The target was an anti-anti-sigma factor from Amycolatopsis xylanica.

Target sequence: MDFTMTKTEQAGIEVLTVIGDIDALSVTEFAEIVSAAVESTCDRPVKAFVLDMNSVSFCSVGGLDVLLTAQRKARSAGVHMAVTAGTPVMDRVLTLADPARTVAAYSDREHAVRQCALTTSMV

Starting binder sequence: GRRVRYSAQVNIGDLPPILLTATFDRDDPDEEPEFEISIPARGIRLRLNRRGEVLEETVRRGERLDDDLMAYLLGLHDHFVDDVARYRRHLRQ

Co-folded model of the target and the binder:
Amino acid sequence: MDFTMTKTEQAGIEVLTVIGDIDALSVTEFAEIVSAAVESTCDRPVKAFVLDMNSVSFCSVGGLDVLLTAQRKARSAGVHMAVTAGTPVMDRVLTLADPARTVAAYSDREHAVRQCALTTSMV
Amino acid sequence: GRRVRYSAQVNIGDLPPILLTATFDRDDPDEEPEFEISIPARGIRLRLNRRGEVLEETVRRGERLDDDLMAYLLGLHDHFVDDVARYRRHLRQ
């Protein structure tokens, strides 16, 4: 399945939807887009975004590292990154990559967006 | 030749970088790749087959590869085997 990322906005929260395979062919592009999203979110009124991964079919070891790197970058920048991981593919990936559950993960986009709004209003 | 090395690196928690490699002949689709997973900064290196059986283990004197770390590395290896299989299929197209 070909790699595609799209950007939309829901309830004032930027949502990046990832579709397809995160593998040797796409992982560099995935990394660049997520890193840019953290940086651009720093300049937005709401310091949070959703990475919707419920349409990801495969995530390589490199993709795991991208998620962890992005989480560290977001944390350092005061940006809340919420990830959807309501599929077996992404649940397994996060279990391997993030046993301490440092990445905020949710089963669906609507829940993730709601939590982003709550998290940023508390700051 | 046609030897290909496919590598990935992952940085998890407070561990030093974990390196995964697979080496195989691009022109022999039936060859089992030579897999390695290592934590070079700690002197830990495992050579494995695709089923996750450890063929060779190197651990620096004084270093420890406990059961939890081993299980974690085997889980990463299992996932990496799928990653390599996908990459090899792509090379044939």

All structures and changes in binding described here were predicted computationally, and none was confirmed by measurement.

## Candidate 1

Swapped into the parent (the best design so far, here the starting binder), Val10Asn + His90Met was predicted to impair binding severely. Val10, on the binder's first strand, had rested against target Val61 and Asp65, and His90, on its helix, against target Leu25. No reliable complex emerged. Polar asparagine may have been a poor partner for Val61, but the two mutations could not be separated.

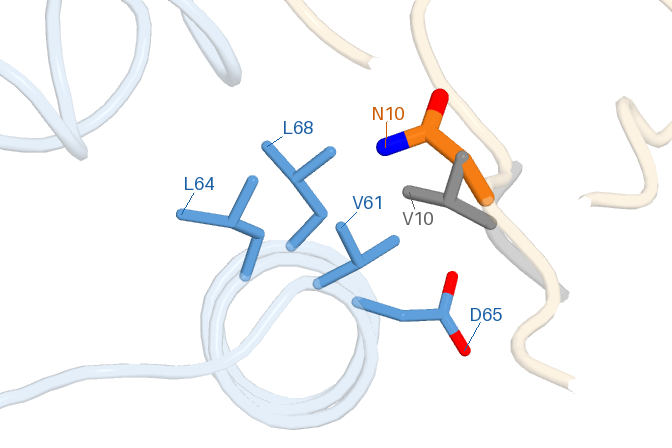
Binder Val10Asn overlaid on the parent's pose, with the old side chain gray, the new one orange, and target Val61, Leu64, Asp65 and Leu68 blue. These views use one predicted model apiece and draw its polar contacts as dashes; the text goes by what most predictions agree on, which may be fewer bonds.

## Candidate 2

The Val10Arg + Asn11Asp variant performed far worse than the parent in the prediction, with no convincing pose. Binder Asn11, in a loop, had hydrogen bonded to target Asp65 through its side chain, and to Asp65 and Arg72 through its backbone. Aspartate may have repelled Asp65, while arginine put a charge beside nonpolar Val61.

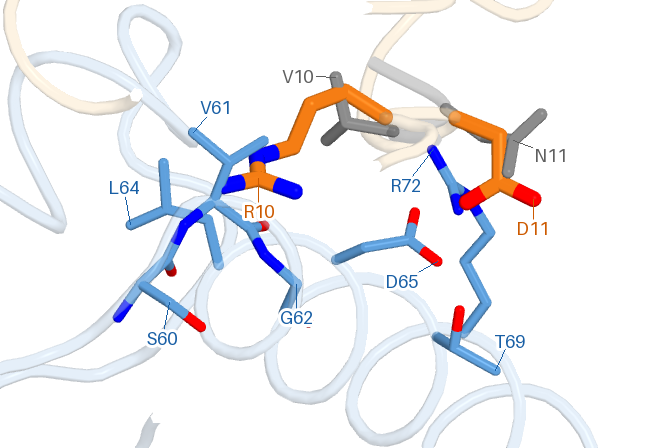
Binder Val10Arg + Asn11Asp overlaid on the parent's pose near target Val61, Asp65 and Arg72.

## Candidate 3

The predicted effect of Gln9Arg + Val10Lys was strongly detrimental. Binder Gln9 had only grazed target Asp65. Positive charges near that acid might seem attractive, yet the binder could not be placed reliably. Every failure so far had replaced Val10, suggesting, without isolating it, a need for nonpolar contact there.

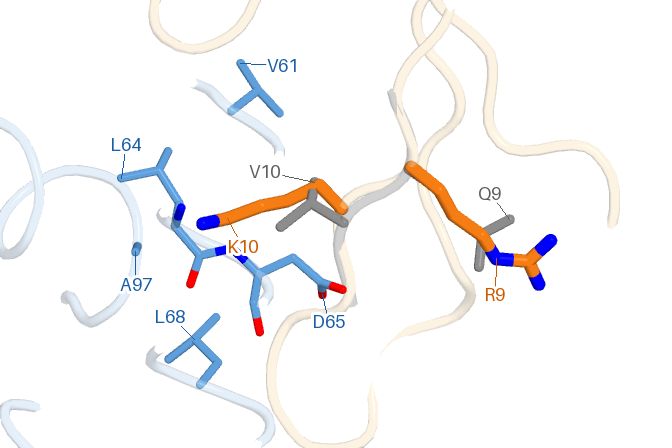
Binder Gln9Arg + Val10Lys overlaid on the parent's pose near target Val61, Leu64 and Asp65.

## Candidate 4

Introducing Tyr72Glu + Asp83Pro was predicted to weaken binding greatly. On the binder's helix, Tyr72 had lain against target Leu96 and hydrogen bonded to its backbone, while Asp83 had met target Phe58 and Ser60. No dependable pose remained. Glutamate removed an aromatic surface, and proline, lacking a backbone NH, may have disrupted the helix.

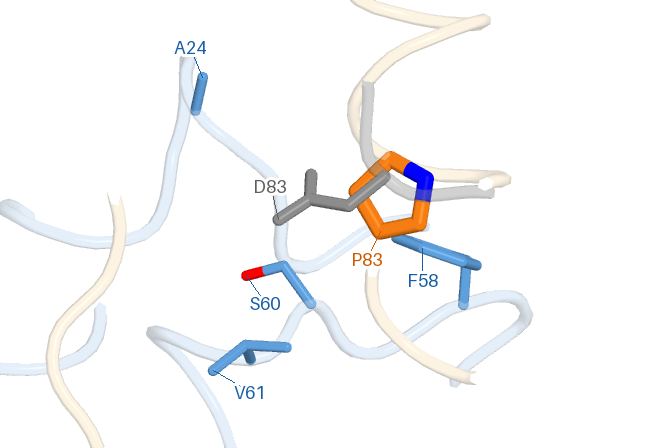
Binder Asp83Pro overlaid on the parent's pose near target Phe58, Ser60 and Val61.

## Candidate 5

The His79Asn variant was predicted to outperform the parent. On the binder's helix, His79 had hydrogen bonded to the backbone of target Cys59 and touched Ser60, Val61 and Leu96. Asn79 gave up Leu96 but added contact with Phe58 and a hydrogen bond to the Val61 backbone, although binder Phe80 lost touch with Val61.

A compact amide can both donate and accept hydrogen bonds, which probably suited the backbone exposed where this target loop entered a helix. This candidate became the parent.

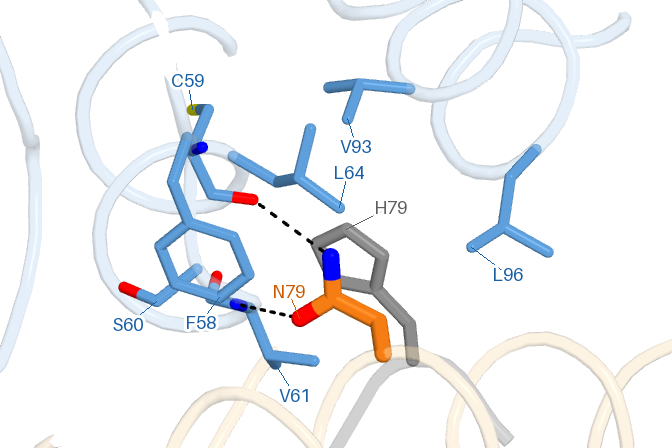
Binder His79Asn beside target Phe58, Cys59, Ser60, Val61 and Leu96.

## Candidate 6

The computed effect of Asp78Asn + Asn79His was detrimental. Binder Asp78 had formed a salt bridge with target Arg92, whereas neutral Asn78 made no lasting contact. His79 regained target Leu96 but lost the bond to the Val61 backbone. New contacts from binder Phe80 and Asp83 to Val61 apparently did not compensate, consistent with the earlier preference for Asn79.

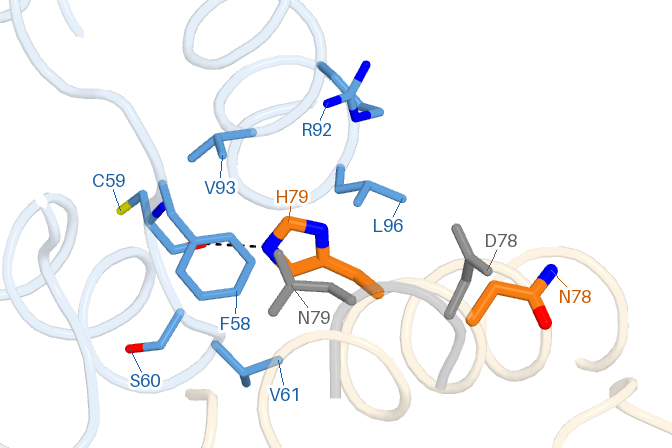
Binder Asp78Asn + Asn79His beside target Cys59, Val61, Arg92 and Leu96.

## Candidate 7

Placed in the parent, Leu76Val impaired predicted binding. Leu76, on the binder's helix, had leaned on target Leu96, and valine touched both Leu96 and Val61, so the contacts did not explain the loss. Valine is shorter and less favorable in helices, either of which might have mattered.

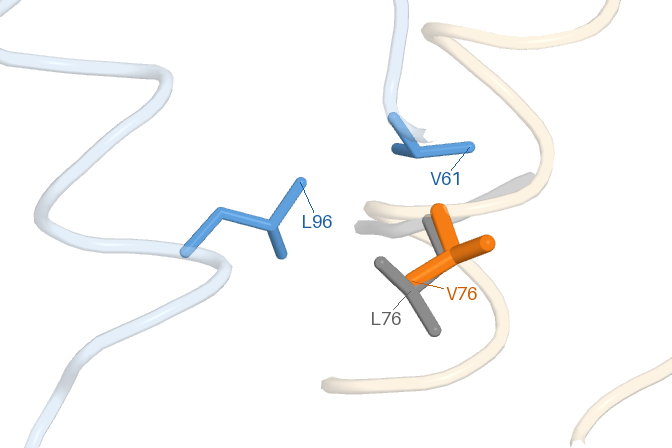
Binder Leu76Val beside target Val61 and Leu96.

## Candidate 8

The Gly75Phe + Arg86Glu variant was predicted to fare far worse than the parent and had no trustworthy pose. On the binder's helix, Gly75 had just brushed target Leu96, while Arg86 had formed a salt bridge with target Asp21 and lain against Phe58. Glutamate probably turned attraction into repulsion, and phenylalanine may have lacked room.

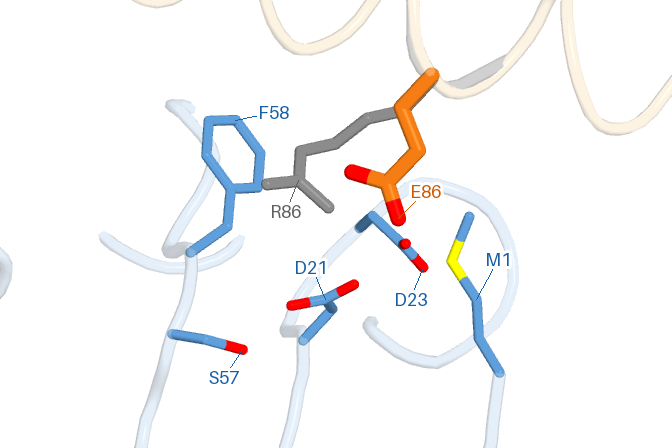
Binder Arg86Glu overlaid on the parent's pose near target Asp21, Asp23 and Phe58.

## Candidate 9

The predicted effect of Asn11Leu + Asp78Val was neutral, and the parent was retained. Binder Leu11 kept the hydrogen bond to target Asp65, which came from the binder's backbone and needed no polar side chain. Val78 lost the salt bridge to target Arg92, and binder Tyr72 gained contact with target Ala97. The bridge therefore seemed dispensable, unless other changes offset its loss.

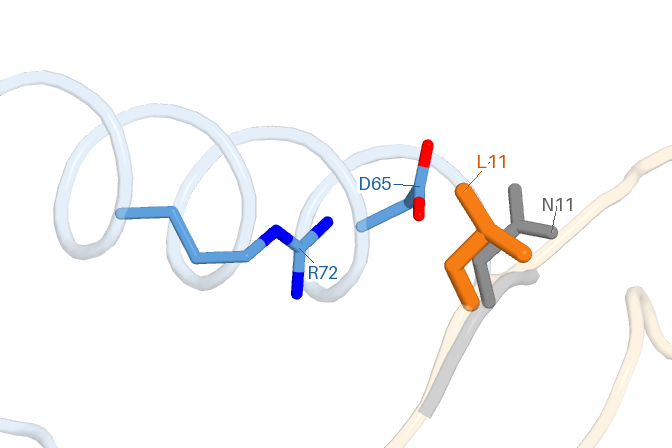
Binder Asn11Leu beside target Asp65 and Arg72.

## Candidate 10

Swapped into the parent, Leu76Ala + Asp83Glu sharply impaired predicted binding and left no credible complex. Alanine removed most of the binder side chain that had met target Leu96. Glutamate kept the charge of binder Asp83, but its extra length may have crowded target Phe58 and Ser60.

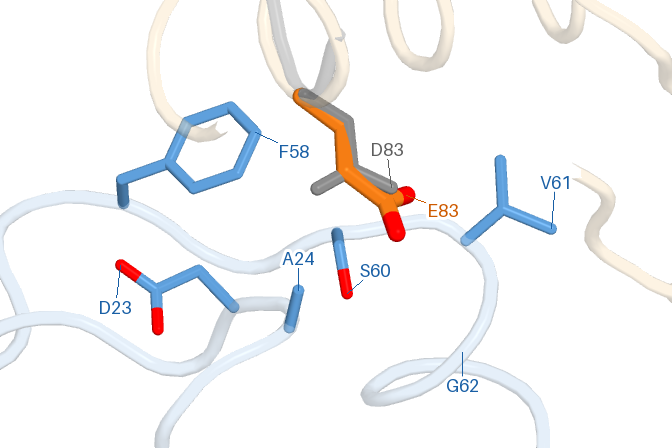
Binder Asp83Glu overlaid on the parent's pose near target Phe58, Ser60 and Val61.

## Candidate 11

The Leu76Asn + Asp83Ser variant performed far below the parent in the prediction, and its placement was uncertain. Asparagine offered a polar group to hydrophobic target Leu96, while serine shortened and neutralized the binder side chain facing target Phe58 and Ser60. Either could have been responsible.

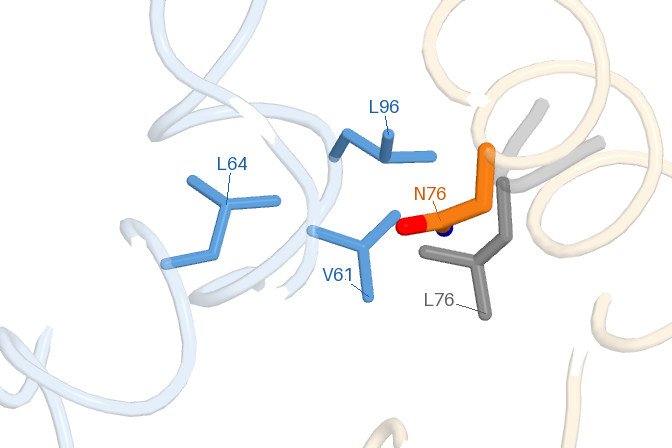
Binder Leu76Asn overlaid on the parent's pose near target Val61, Leu64 and Leu96.

## Candidate 12

The modelled effect of Gly75Phe + Arg86Asp was strongly detrimental, with no reliable binding mode. Like glutamate, aspartate could not replace binder Arg86 in pairing with target Asp21. Because both acids came with Gly75Phe, the cost of bulk near target Leu96 remained unknown.

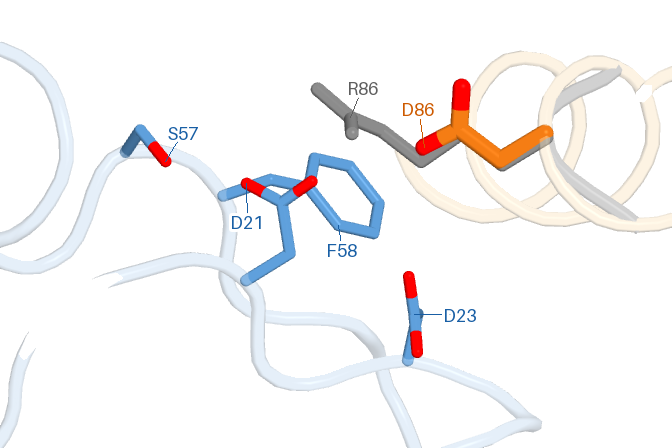
Binder Arg86Asp overlaid on the parent's pose near target Asp21, Asp23 and Phe58.

## Candidate 13

Introducing Asn11His + His90Val was predicted to impair binding heavily, and no pose could be trusted. Binder position 11 had tolerated leucine beside target Asp65, so suspicion fell partly on Val90, which may have been too short to reach target Leu25. A poor fit of the His11 ring was also possible.

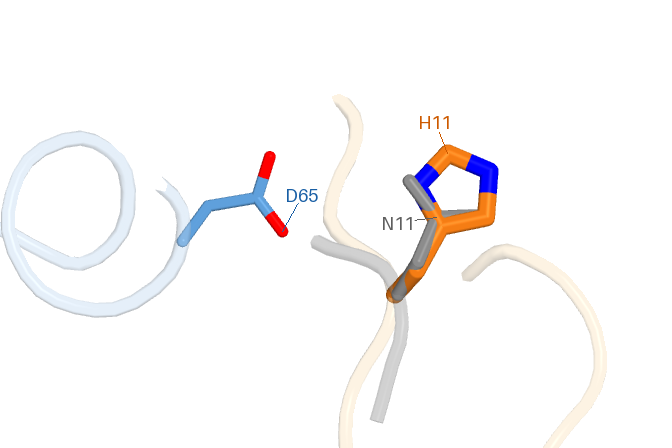
Binder Asn11His beside target Asp65.

## Candidate 14

The Arg86Tyr variant was predicted to perform far worse than the parent, with no dependable pose. Tyrosine could in principle have stacked on target Phe58, but it had no positive charge for Asp21. This single mutation showed that losing binder Arg86 could be enough, probably because arginine supplied both charge and reach.

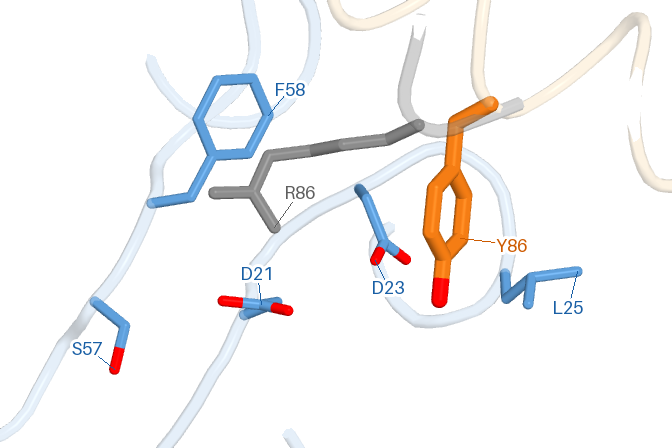
Binder Arg86Tyr beside target Asp21, Asp23 and Phe58.

## Candidate 15

The predicted effect of Gln9His + Asp83Asn was severely detrimental, leaving the complex unresolved. Binder Gln9 had been marginal to the contact with target Asp65, and asparagine nearly matched the shape of binder Asp83 against target Phe58 and Ser60. The charge at 83 may therefore have mattered, although His9 could not be excluded.

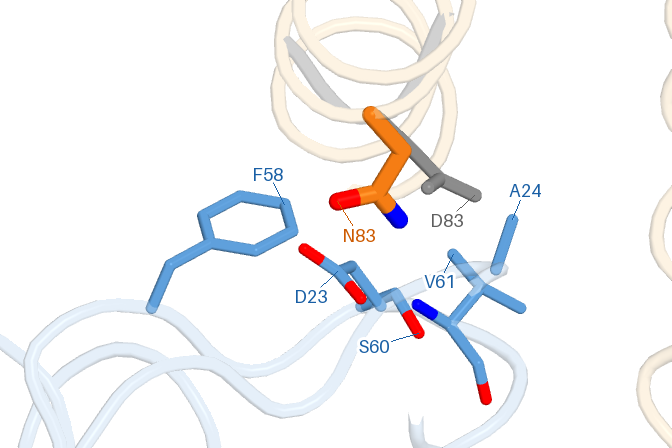
Binder Asp83Asn overlaid on the parent's pose near target Ala24, Phe58 and Ser60.

## Candidate 16

Placed in the parent, Arg86Asn + Tyr87Trp greatly weakened predicted binding and gave no convincing pose. Short, neutral asparagine could not form the salt bridge to target Asp21, which plausibly sufficed. Binder Tyr87 had only skimmed target Ala24, and the contribution of the larger tryptophan was unclear.

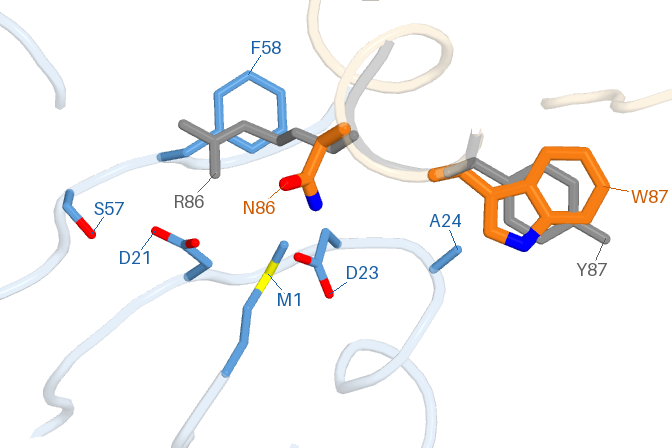
Binder Arg86Asn + Tyr87Trp overlaid on the parent's pose near target Asp21, Ala24 and Phe58.

## Candidate 17

The Tyr6Arg + Asn11Gln variant was predicted to perform far better than the parent. On the binder's first strand, Arg6 touched target Ala24 more lightly than tyrosine had, while Gln11 kept the backbone hydrogen bond to target Asp65. Elsewhere, binder Leu76 reached target Val61, and binder Asp83 met Ala24 and hydrogen bonded to its backbone.

The mutated residues' own contacts did not explain the gain, which may have reflected a small shift of the whole binder. This candidate became the parent.

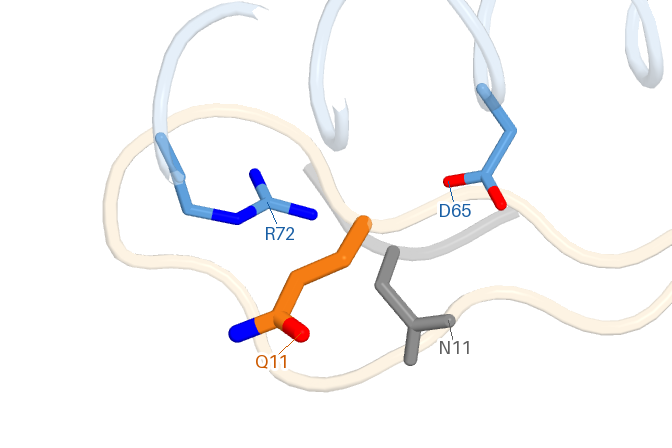
Binder Asn11Gln beside target Asp65 and Arg72.

## Candidate 18

The predicted effect of Arg6Tyr + Tyr72Trp was favorable. Restored binder Tyr6 again rested on target Ala24. In the parent, binder Tyr72 had only grazed target Leu96 and Pro99, whereas Trp72 hydrogen bonded to the Leu96 backbone, presumably through its indole NH. Binder Asp83 lost its Ala24 contacts, and binder Tyr87 lost touch with target Leu25.

Neither mutation was tested alone, but Arg6 evidently was not essential. This candidate was carried forward.

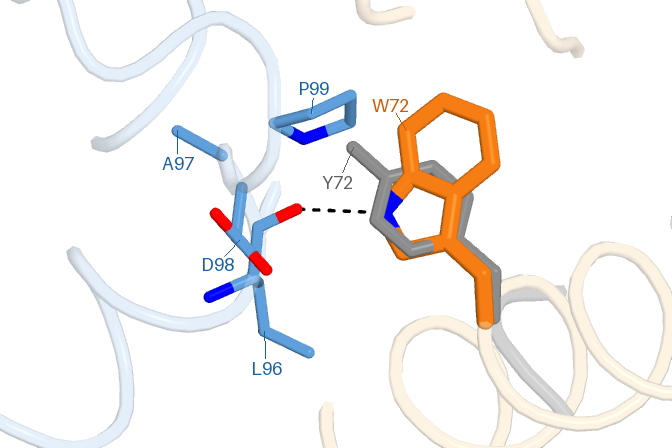
Binder Tyr72Trp beside target Leu96, Ala97, Asp98 and Pro99.

## The resulting design

Candidate 18 was the best overall. It differed from the start by Asn11Gln + Tyr72Trp + His79Asn and was predicted to bind far better, with a confidently modelled interface.

Final binder sequence: GRRVRYSAQVQIGDLPPILLTATFDRDDPDEEPEFEISIPARGIRLRLNRRGEVLEETVRRGERLDDDLMAWLLGLHDNFVDDVARYRRHLRQ

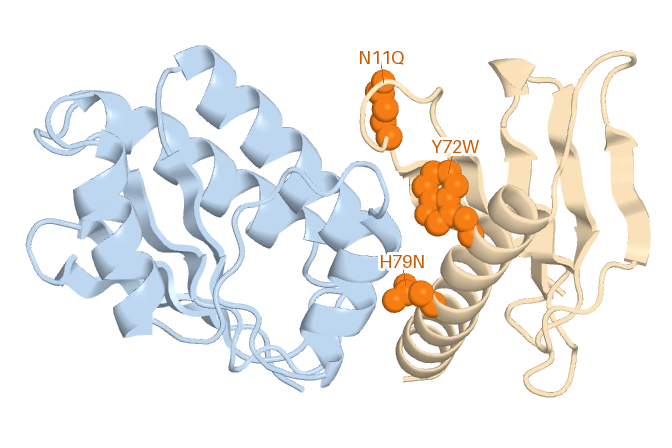
The final complex, with the target pale blue, the binder pale orange and side chains that differ from the start as orange spheres.

## What the predictions favored

On the binder's helix, the predictions favored a small amide at 79 for the backbone of target Cys59 and Val61, arginine at 86 for target Asp21 and Phe58, and leucine at 76 for target Val61 and Leu96. Single mutations supported each of these choices.

Paired mutations pointed less firmly to other binder positions: nonpolar valine at 10 against target Val61, glutamine at 11 with its backbone bonded to target Asp65 and Arg72, and tryptophan at 72 donating to the target Leu96 backbone. They also favored keeping Asp83 beside target Phe58 and Ser60, and His90 beside target Leu25.

The predictions argued most directly against replacing binder Arg86, shortening Leu76 or returning to histidine at 79. With less certainty, they disfavored polar or charged residues at 10, bulk at 75 and any of the substitutions tried at 83.